# Mutating a nanobody against a Clostridium DUF2812 protein

The target is a DUF2812 domain-containing protein from Clostridium beijerinckii.

Target sequence: MFGTKYIMSKGLSFAEYEEMQMLSEYASRGWKLEKFAFMGYKLKKAEPEKLQYALDYRINPDEEYFSYFNEAGWTNVCSIGNIIHIFSAPEGTKKFILIMILK

Starting nanobody, numbered sequentially rather than by an antibody scheme: QVQLQESGGGLVQAGGSLRLSCAASGGITSSYGMAWFRQAPGKAREFAAGINAEDGDADYEDSVKGRFTISRDNAKNTMYLQMNSLKPEDTAVYYCAAARIPFNPFTGPAEGIQYWGKGTQVTVSS

This is the structural model for those sequences.
């Protein structure tokens, strides 16, 4: 109950990078992204961790889509509508954009 | 054509309870997420509690956790906010809001709050 937190999104179309940075800052303070919530995010209390977050748009992806990112150190955290997917990785992991190019 | 109608507000003493209702009509369906926002005098309108349309999961603003419970009756197309252990700080106009999910990824979730109710006043006296 007190181990969760809600934050409202400002909109992904124009603030995507800033929102992924916001999620990283919360993770460093012990609030890790759990899932999408009403117009925003649900975070869960956890040990502070230096994480980077990234978002990808892919309509109804197959298992190989997730496997490509996972093999590079990026784990799918949550998705909405099977279209918008947020991944996390430890700080210092190979940049998300380089992984997308290899696909 | 789409309307949200709040009811159940009023004056109550600190420690008391109220139950707010939000009846939805005119094409709002179970594919919409719904939420309560509140606006205290002199402050911005802020999120209080919400329900995700996809899985029905509820989320709460920190100051109301454990005291407020949001629920939804899909058959009646009505959302409720049970407010217990009310405090003077809970005094506000409470608004019902609806947002479509899933959304078009190019427009982002900020455009997703399509409908607002007119609000219902809750006043908690000390």

Nothing here has been measured: the structures and all effects on binding are a model's predictions.

## 1. Gly50 to Met, Asp55 to Gln

Mutating Gly50 to Met and Asp55 to Gln, both in the binder's CDR2, gives a large predicted loss. Gly50 only grazes target Phe38, while Asp55 forms a salt bridge with target Lys35. Methionine may crowd the interface, and glutamine gives up the charge, but the variant cannot be placed reliably enough to check either idea. The starting sequence remains the working design.

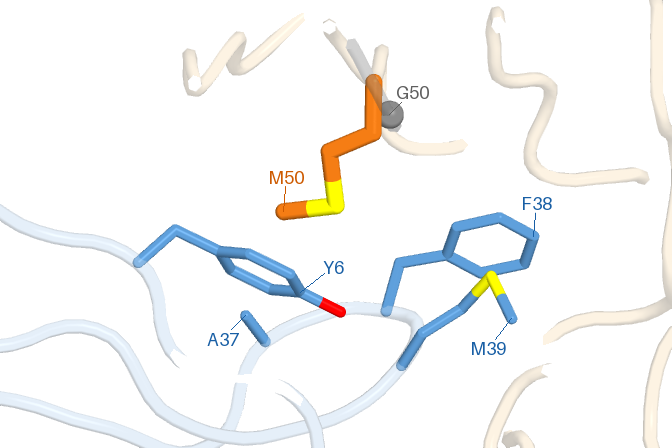
Gly50 to Met, with the old residue in gray, the new one in orange, and target Tyr6, Ala37, Phe38 and Met39 in blue. Dashes in these pictures mark polar contacts in a single prediction; the discussion ignores those that don't recur across predictions.

## 2. Asp57 to Tyr, Pro105 to Gly

With Asp57 to Tyr in CDR2 and Pro105 to Gly in CDR3, predicted binding is much weaker. Binder Asp57 pairs with target Lys35 and Lys42, and Pro105 rests against target Tyr57 and Ile84. No trustworthy pose emerges for the variant, so lost charge pairing and a floppier loop are only plausible causes.

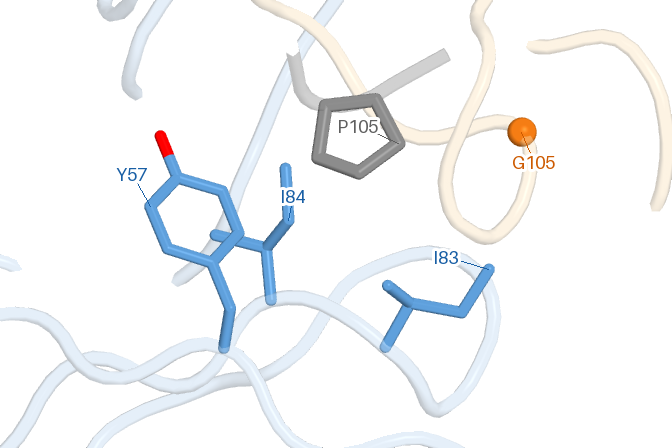
Pro105 to Gly, overlaid on the earlier pose, beside target Tyr57, Ile83 and Ile84.

## 3. Gly33 to Asp, Pro105 to Ile

Gly33 to Asp in CDR1, together with Pro105 to Ile, brings a predicted gain, and both enter the working design. Ile105 settles into a different site from the proline, among target Ser9, Leu12, Phe36, Met39, Gly40 and Tyr41, and makes a backbone-to-backbone hydrogen bond with Leu12. Binder Asp33 leans on target Phe38, which glycine hardly reached.

Elsewhere in CDR3, Pro102, Asn104 and Phe106 pick up target Ile80, Met39 and Tyr57, respectively. Filling a largely hydrophobic pocket probably helps, though this variant cannot separate the two mutations.

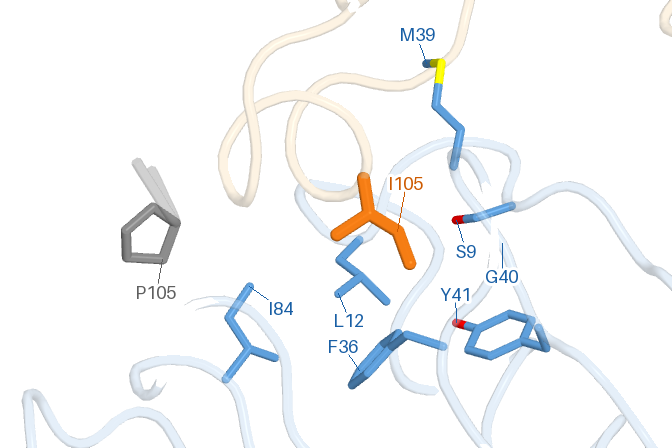
Pro105 to Ile, with the old binder overlaid on the new pose, among target Ser9, Leu12, Phe36, Met39, Gly40 and Tyr41.

## 4. Pro102 to Tyr, Phe106 to Met

The variant carrying Pro102 to Tyr and Phe106 to Met in CDR3 is predicted to bind far worse. Tyr102 keeps target Ile84 but exchanges Ile80 for Ile83. Met106 preserves the backbone hydrogen bonds to target Leu12 and Ser13. Further away, framework Phe47 loses target Met8 and Phe38. The local contacts hardly explain so large a loss, but proline may be needed to shape the loop.

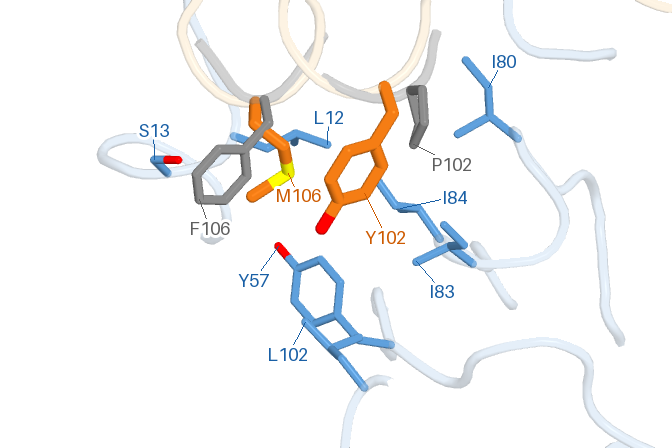
Pro102 to Tyr and Phe106 to Met near target Leu12, Ser13, Tyr57, Ile80, Ile83 and Ile84.

## 5. Ile113 to Phe

Changing Ile113 to Phe in CDR3 produces a predicted loss. Either side chain contacts target Phe38 and Met39, but with the ring present, framework Phe37 loses target Met8 and Phe38. The extra bulk seems to disturb neighbouring packing.

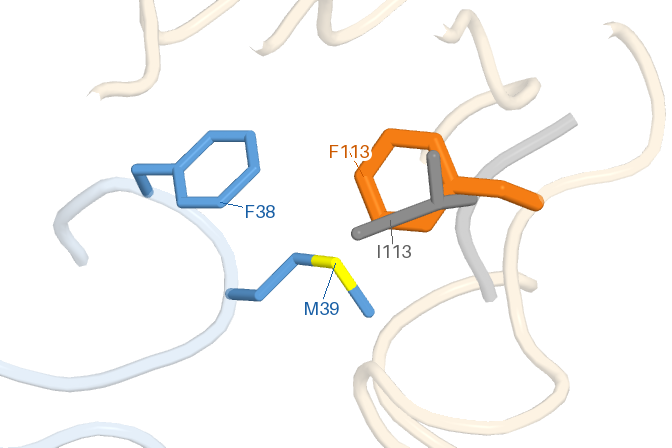
Ile113 to Phe beside target Phe38 and Met39.

## 6. Asn104 to Leu, Thr107 to Asp

Predicted binding is far weaker after Asn104 to Leu and Thr107 to Asp in CDR3. Asn104 lies against target Met39, and Thr107 skims target Lys10, Gly11 and Phe14. Neither replacement holds a steady contact: the leucine finds no hydrophobic partner, and the aspartate does not pair with the nearby lysine.

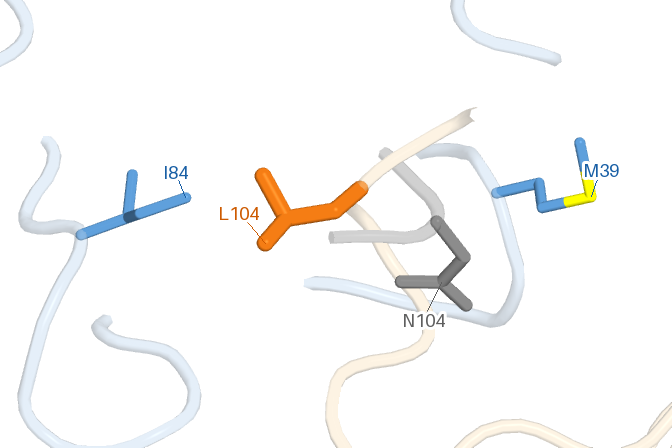
Asn104 to Leu near target Met39 and Ile84.

## 7. Phe106 to Tyr, Thr107 to Tyr

Phe106 to Tyr plus Thr107 to Tyr makes predicted binding stronger, and both are carried forward. Like the phenylalanine, Tyr106 sits against target Ser13 and Tyr57 and hydrogen-bonds through its backbone to target Leu12 and Ser13. Tyr107 only brushes target Lys10 and Gly11. The contacts change too little to explain the gain or assign it to either tyrosine.

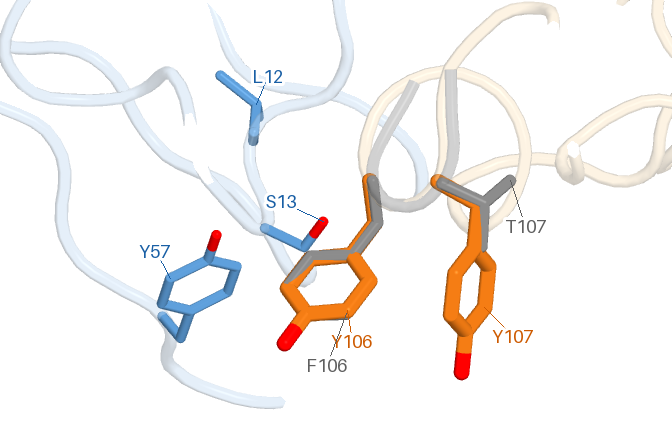
Phe106 to Tyr and Thr107 to Tyr with target Leu12, Ser13 and Tyr57.

## 8. Asp57 to Asn, Ile113 to Asp

Combining Asp57 to Asn with Ile113 to Asp leads to a predicted loss. Neutral Asn57 gives up the salt bridges to target Lys35 and Lys42, and binder Asp55 loses its own to Lys35. Asp113 drops the contact with target Met39. Both mutations look unsuitable, as one removes charge beside lysines and the other adds it beside a nonpolar surface.

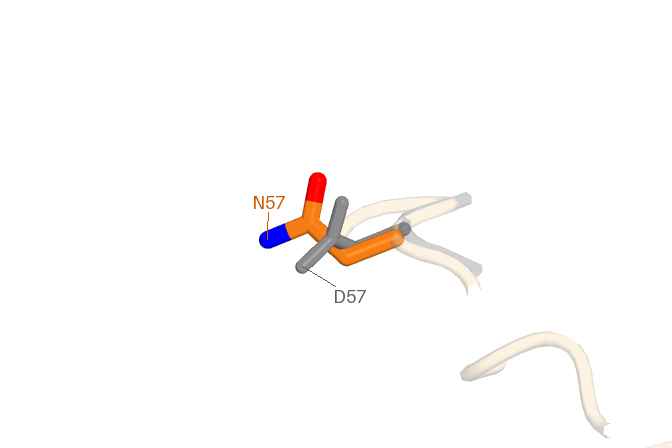
Asp57 to Asn, with the old binder overlaid on the new pose and no target residue near enough to draw.

## 9. Ile105 to Ser, Tyr106 to Trp

A large predicted loss follows Ile105 to Ser and Tyr106 to Trp. The binder shifts, leaving Ser105 outside the pocket and just touching target Ile83. Trp106 holds on to target Tyr57, but the backbone bonds to target Leu12 and Ser13 disappear. A small polar residue is probably a poor anchor, although the larger ring could also displace the loop.

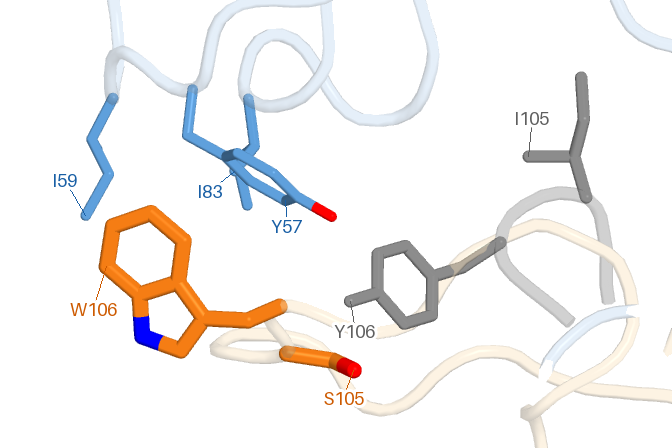
Ile105 to Ser and Tyr106 to Trp, with the old binder overlaid on the new pose, near target Tyr57, Ile59 and Ile83.

## 10. Met34 to Tyr, Asp59 to Val

Met34 to Tyr in CDR1 and Asp59 to Val in CDR2 leave predicted binding essentially unchanged, and neither is kept. Position 34 scarcely reaches target Phe38 either way. Val59 loses the salt bridge to target Lys42 but still fits against target Tyr6, Ala37 and Lys42, suggesting that this particular charge is dispensable.

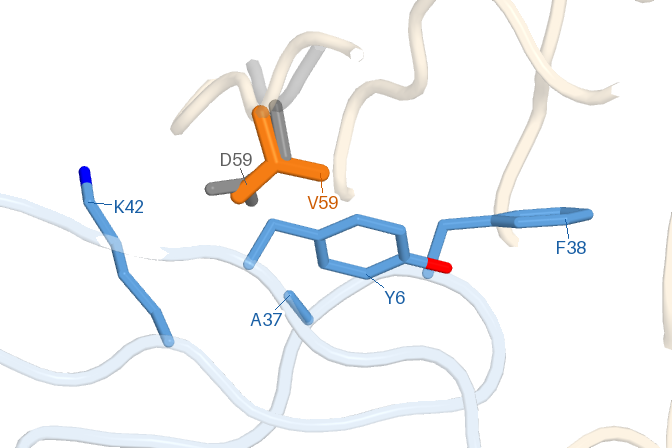
Asp59 to Val among target Tyr6, Ala37, Phe38 and Lys42.

## 11. Asn52 to Ile

With Asn52 to Ile in CDR2, the nanobody is predicted to bind about as well as before. Isoleucine turns a glancing contact with target Ala37 into packing, while binder Glu54 loses its hydrogen bond to the backbone of target Gly81. These effects may cancel. The working design keeps Asn52.

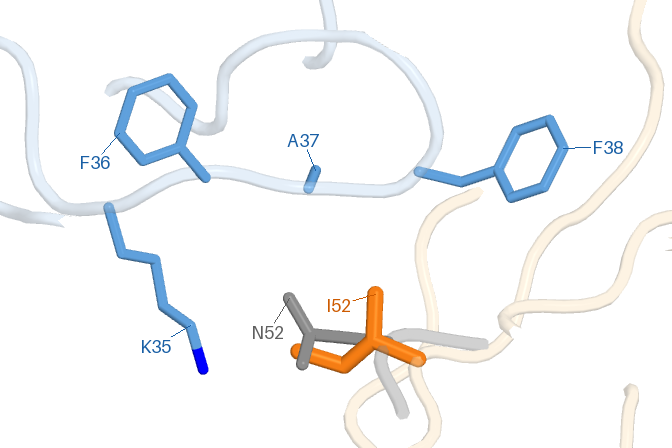
Asn52 to Ile beside target Lys35, Phe36, Ala37 and Phe38.

## 12. Tyr106 to Gly

Tyr106 to Gly weakens predicted binding. Glycine retains the backbone hydrogen bonds to target Ser13, but loses the one to target Leu12 and the packing against target Ser13 and Tyr57. As the only mutation here, it suggests that the side chain contributes even where the hydrogen bonds come from the backbone.

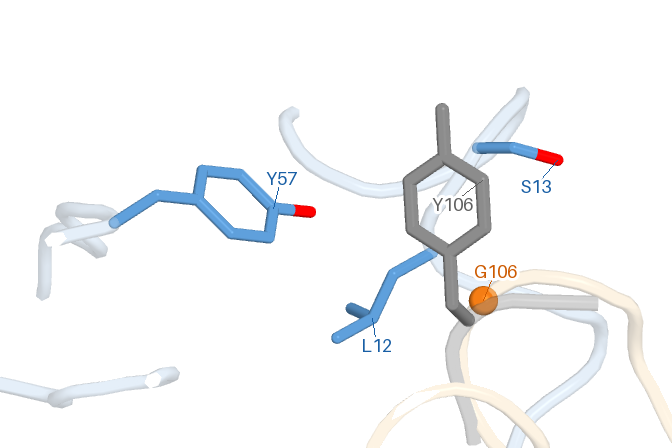
Tyr106 to Gly with target Leu12, Ser13 and Tyr57.

## 13. Asp57 to Ser, Ile105 to Val

This variant, Asp57 to Ser with Ile105 to Val, is predicted to bind much worse. Ser57 cannot replace the salt bridges to target Lys35 and Lys42. The binder also moves, and Val105 ends up outside the pocket, grazing target Ile84. Valine may be too short to hold the loop there, but the missing charge could share the blame.

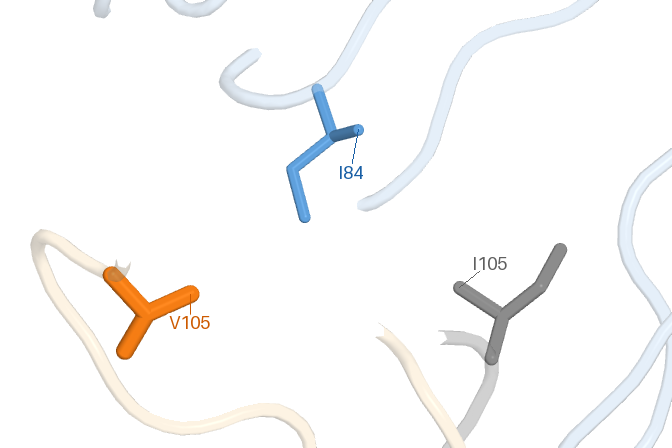
Ile105 to Val, with the old binder overlaid on the new pose, near target Ile84.

## 14. Ile105 to Leu

On its own, Ile105 to Leu gives a predicted loss. Leucine keeps the backbone bond to target Leu12 and still contacts target Leu12, Phe36 and Met39, but no longer packs against Ser9, Gly40 or Tyr41. Since the two side chains are isomers, the pocket appears to select for shape as well as hydrophobicity.

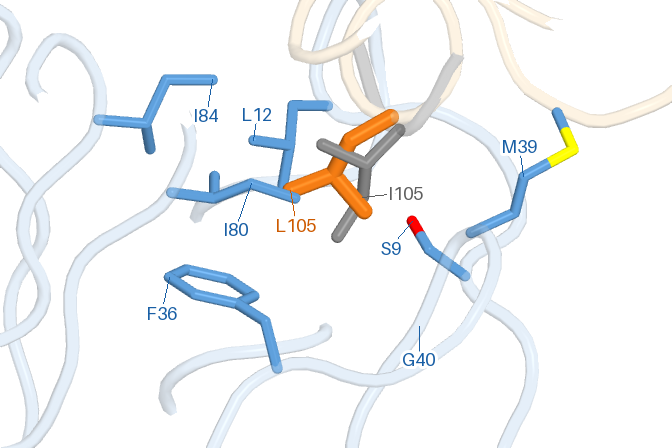
Ile105 to Leu among target Ser9, Leu12, Phe36, Met39 and Gly40.

## 15. Asn52 to Gln, Tyr106 to Pro

Predicted binding is weaker with Asn52 to Gln and Tyr106 to Pro. Gln52 gains packing against target Ala37. Pro106, like glycine earlier, loses the backbone bond to target Leu12 and the packing against target Ser13 and Tyr57. Binder Ile105 and Pro109 also let go of target Tyr41 and Met39, respectively. The resemblance to variant 12 points toward position 106, without clearing Gln52.

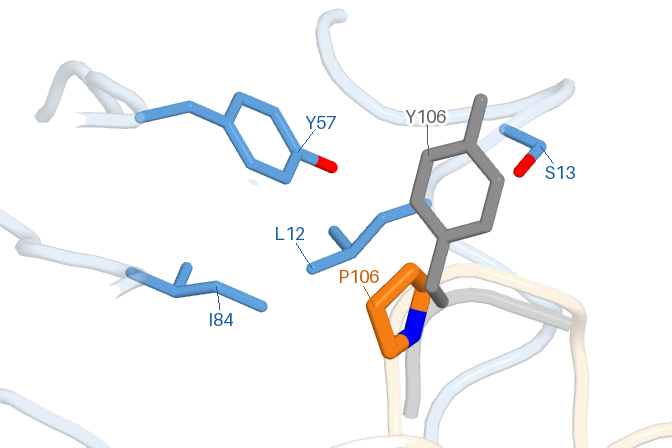
Tyr106 to Pro near target Leu12, Ser13, Tyr57 and Ile84.

## 16. Pro109 to Lys

Mutating Pro109 to Lys in CDR3 causes a large predicted loss. Proline nestles against target Met8, Lys10 and Met39, whereas lysine only skims Met39. Framework Phe47 also loses target Met8 and Phe38, and new contacts from binder Ala97, Ala99 and Gln114 do not compensate. A flexible, positive side chain probably suits neither the methionines nor the target's lysine.

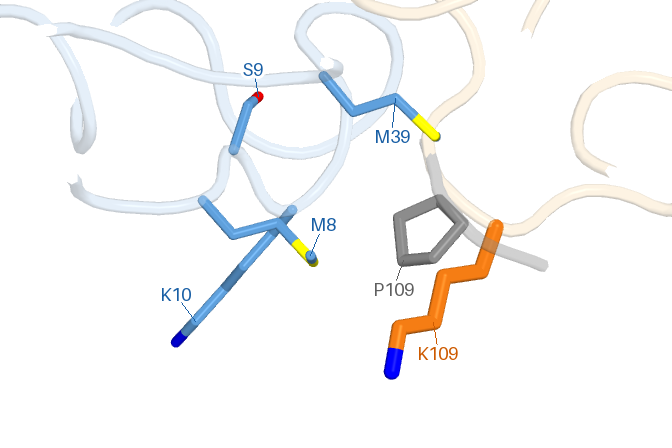
Pro109 to Lys beside target Met8, Ser9, Lys10 and Met39.

## 17. Asn104 to Gly

Asn104 to Gly yields a predicted gain and joins the working design. Contact with target Met39 actually becomes lighter, so added packing is not the explanation. Glycine may allow a backbone turn that seats neighbouring Ile105 with less strain. That would fit the loss with leucine in variant 6, but remains an inference.

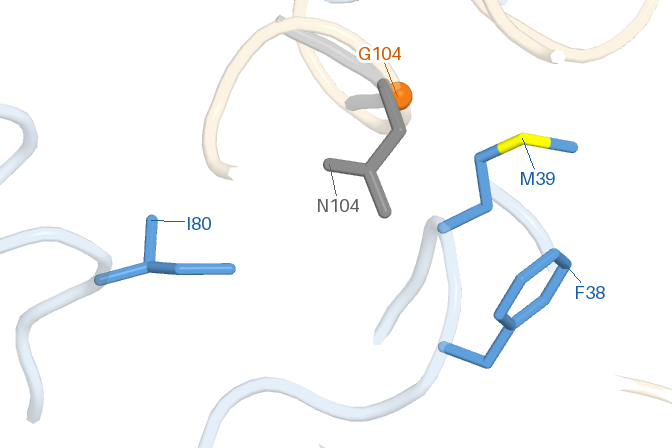
Asn104 to Gly near target Phe38, Met39 and Ile80.

## 18. Pro102 to Val, Tyr107 to Thr

After Pro102 to Val and the reversion of Tyr107 to Thr, predicted binding is much weaker. Val102 loses proline's contacts with target Ile83 and Ile84, while position 107 stays at the fringe of the interface. The binder changes pose, and its Phe47 comes off target Met8 and Phe38. As in variant 4, proline may be holding the loop's shape, but a second mutation again clouds the result.

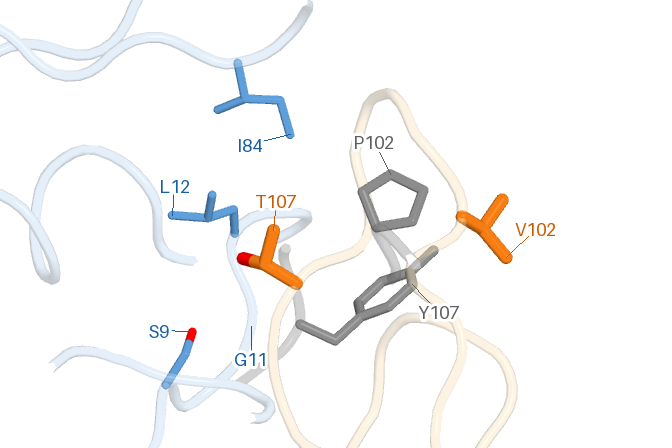
Pro102 to Val and Tyr107 to Thr, with the old binder overlaid on the new pose, near target Ser9, Gly11, Leu12 and Ile84.

## 19. Tyr106 to Glu, Pro109 to Lys

Pairing Tyr106 to Glu with Pro109 to Lys results in a predicted loss. Glu106 keeps the backbone bonds, hydrogen-bonds to target Tyr57 and lies against target Tyr57 and Ile84. Lys109 again gives up the packing against target Met8, Lys10 and Met39. The loss is smaller than in variant 16, but the working design now has Gly104, so glutamate cannot be credited with the difference.

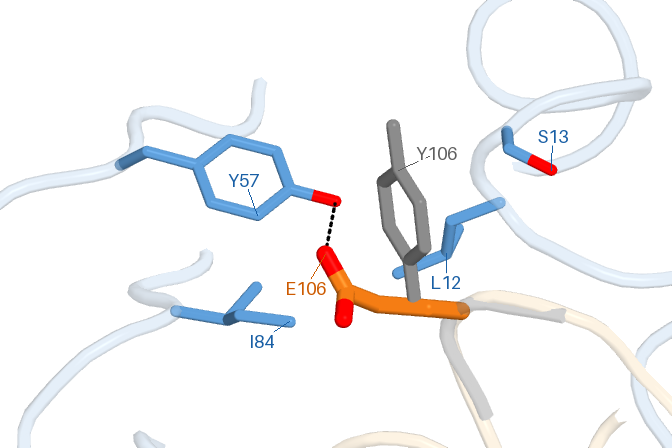
Tyr106 to Glu with target Leu12, Ser13, Tyr57 and Ile84.

## The final design and what the target wants

The best design is variant 17, which is predicted to bind far better than the starting nanobody. It carries Gly33 to Asp, Asn104 to Gly, Pro105 to Ile, Phe106 to Tyr and Thr107 to Tyr.

Final sequence: QVQLQESGGGLVQAGGSLRLSCAASGGITSSYDMAWFRQAPGKAREFAAGINAEDGDADYEDSVKGRFTISRDNAKNTMYLQMNSLKPEDTAVYYCAAARIPFGIYYGPAEGIQYWGKGTQVTVSS

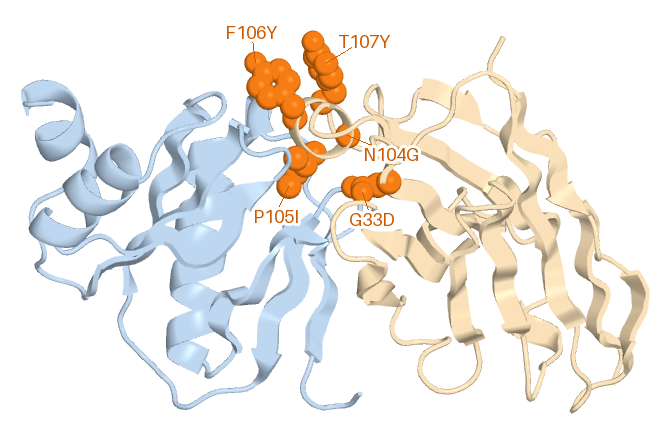
The final complex, with the target in pale blue, the binder in pale orange and the mutated side chains as orange spheres.

The predictions favor a CDR3 that places isoleucine at 105 in the pocket around target Leu12, Phe36, Met39 and Tyr41, with the loop's backbone bonded to target Leu12 and Ser13. Around this anchor they favor glycine at 104, a tyrosine at 106 against target Tyr57, and prolines at 102 and 109. Binder Asp33 and Tyr107 each arrive in a favorable pair, so their separate value is unknown.

Target Met8, Phe38 and Met39 form a nonpolar patch, covered in the model by binder Phe37, Phe47, Pro109 and Ile113. Target Lys35 and Lys42 meet acidic CDR2 residues. Every variant lacking Asp55 or Asp57 is predicted to bind worse, though always alongside another mutation, while Asp59 appears replaceable.

The predictions argue against shrinking or reshaping binder Ile105, stripping the side chain from 106, putting lysine at 109, or adding bulk at 113. On the less direct evidence of paired mutations, they also discourage replacing Pro102, placing an acid at 113, or neutralizing 55 and 57.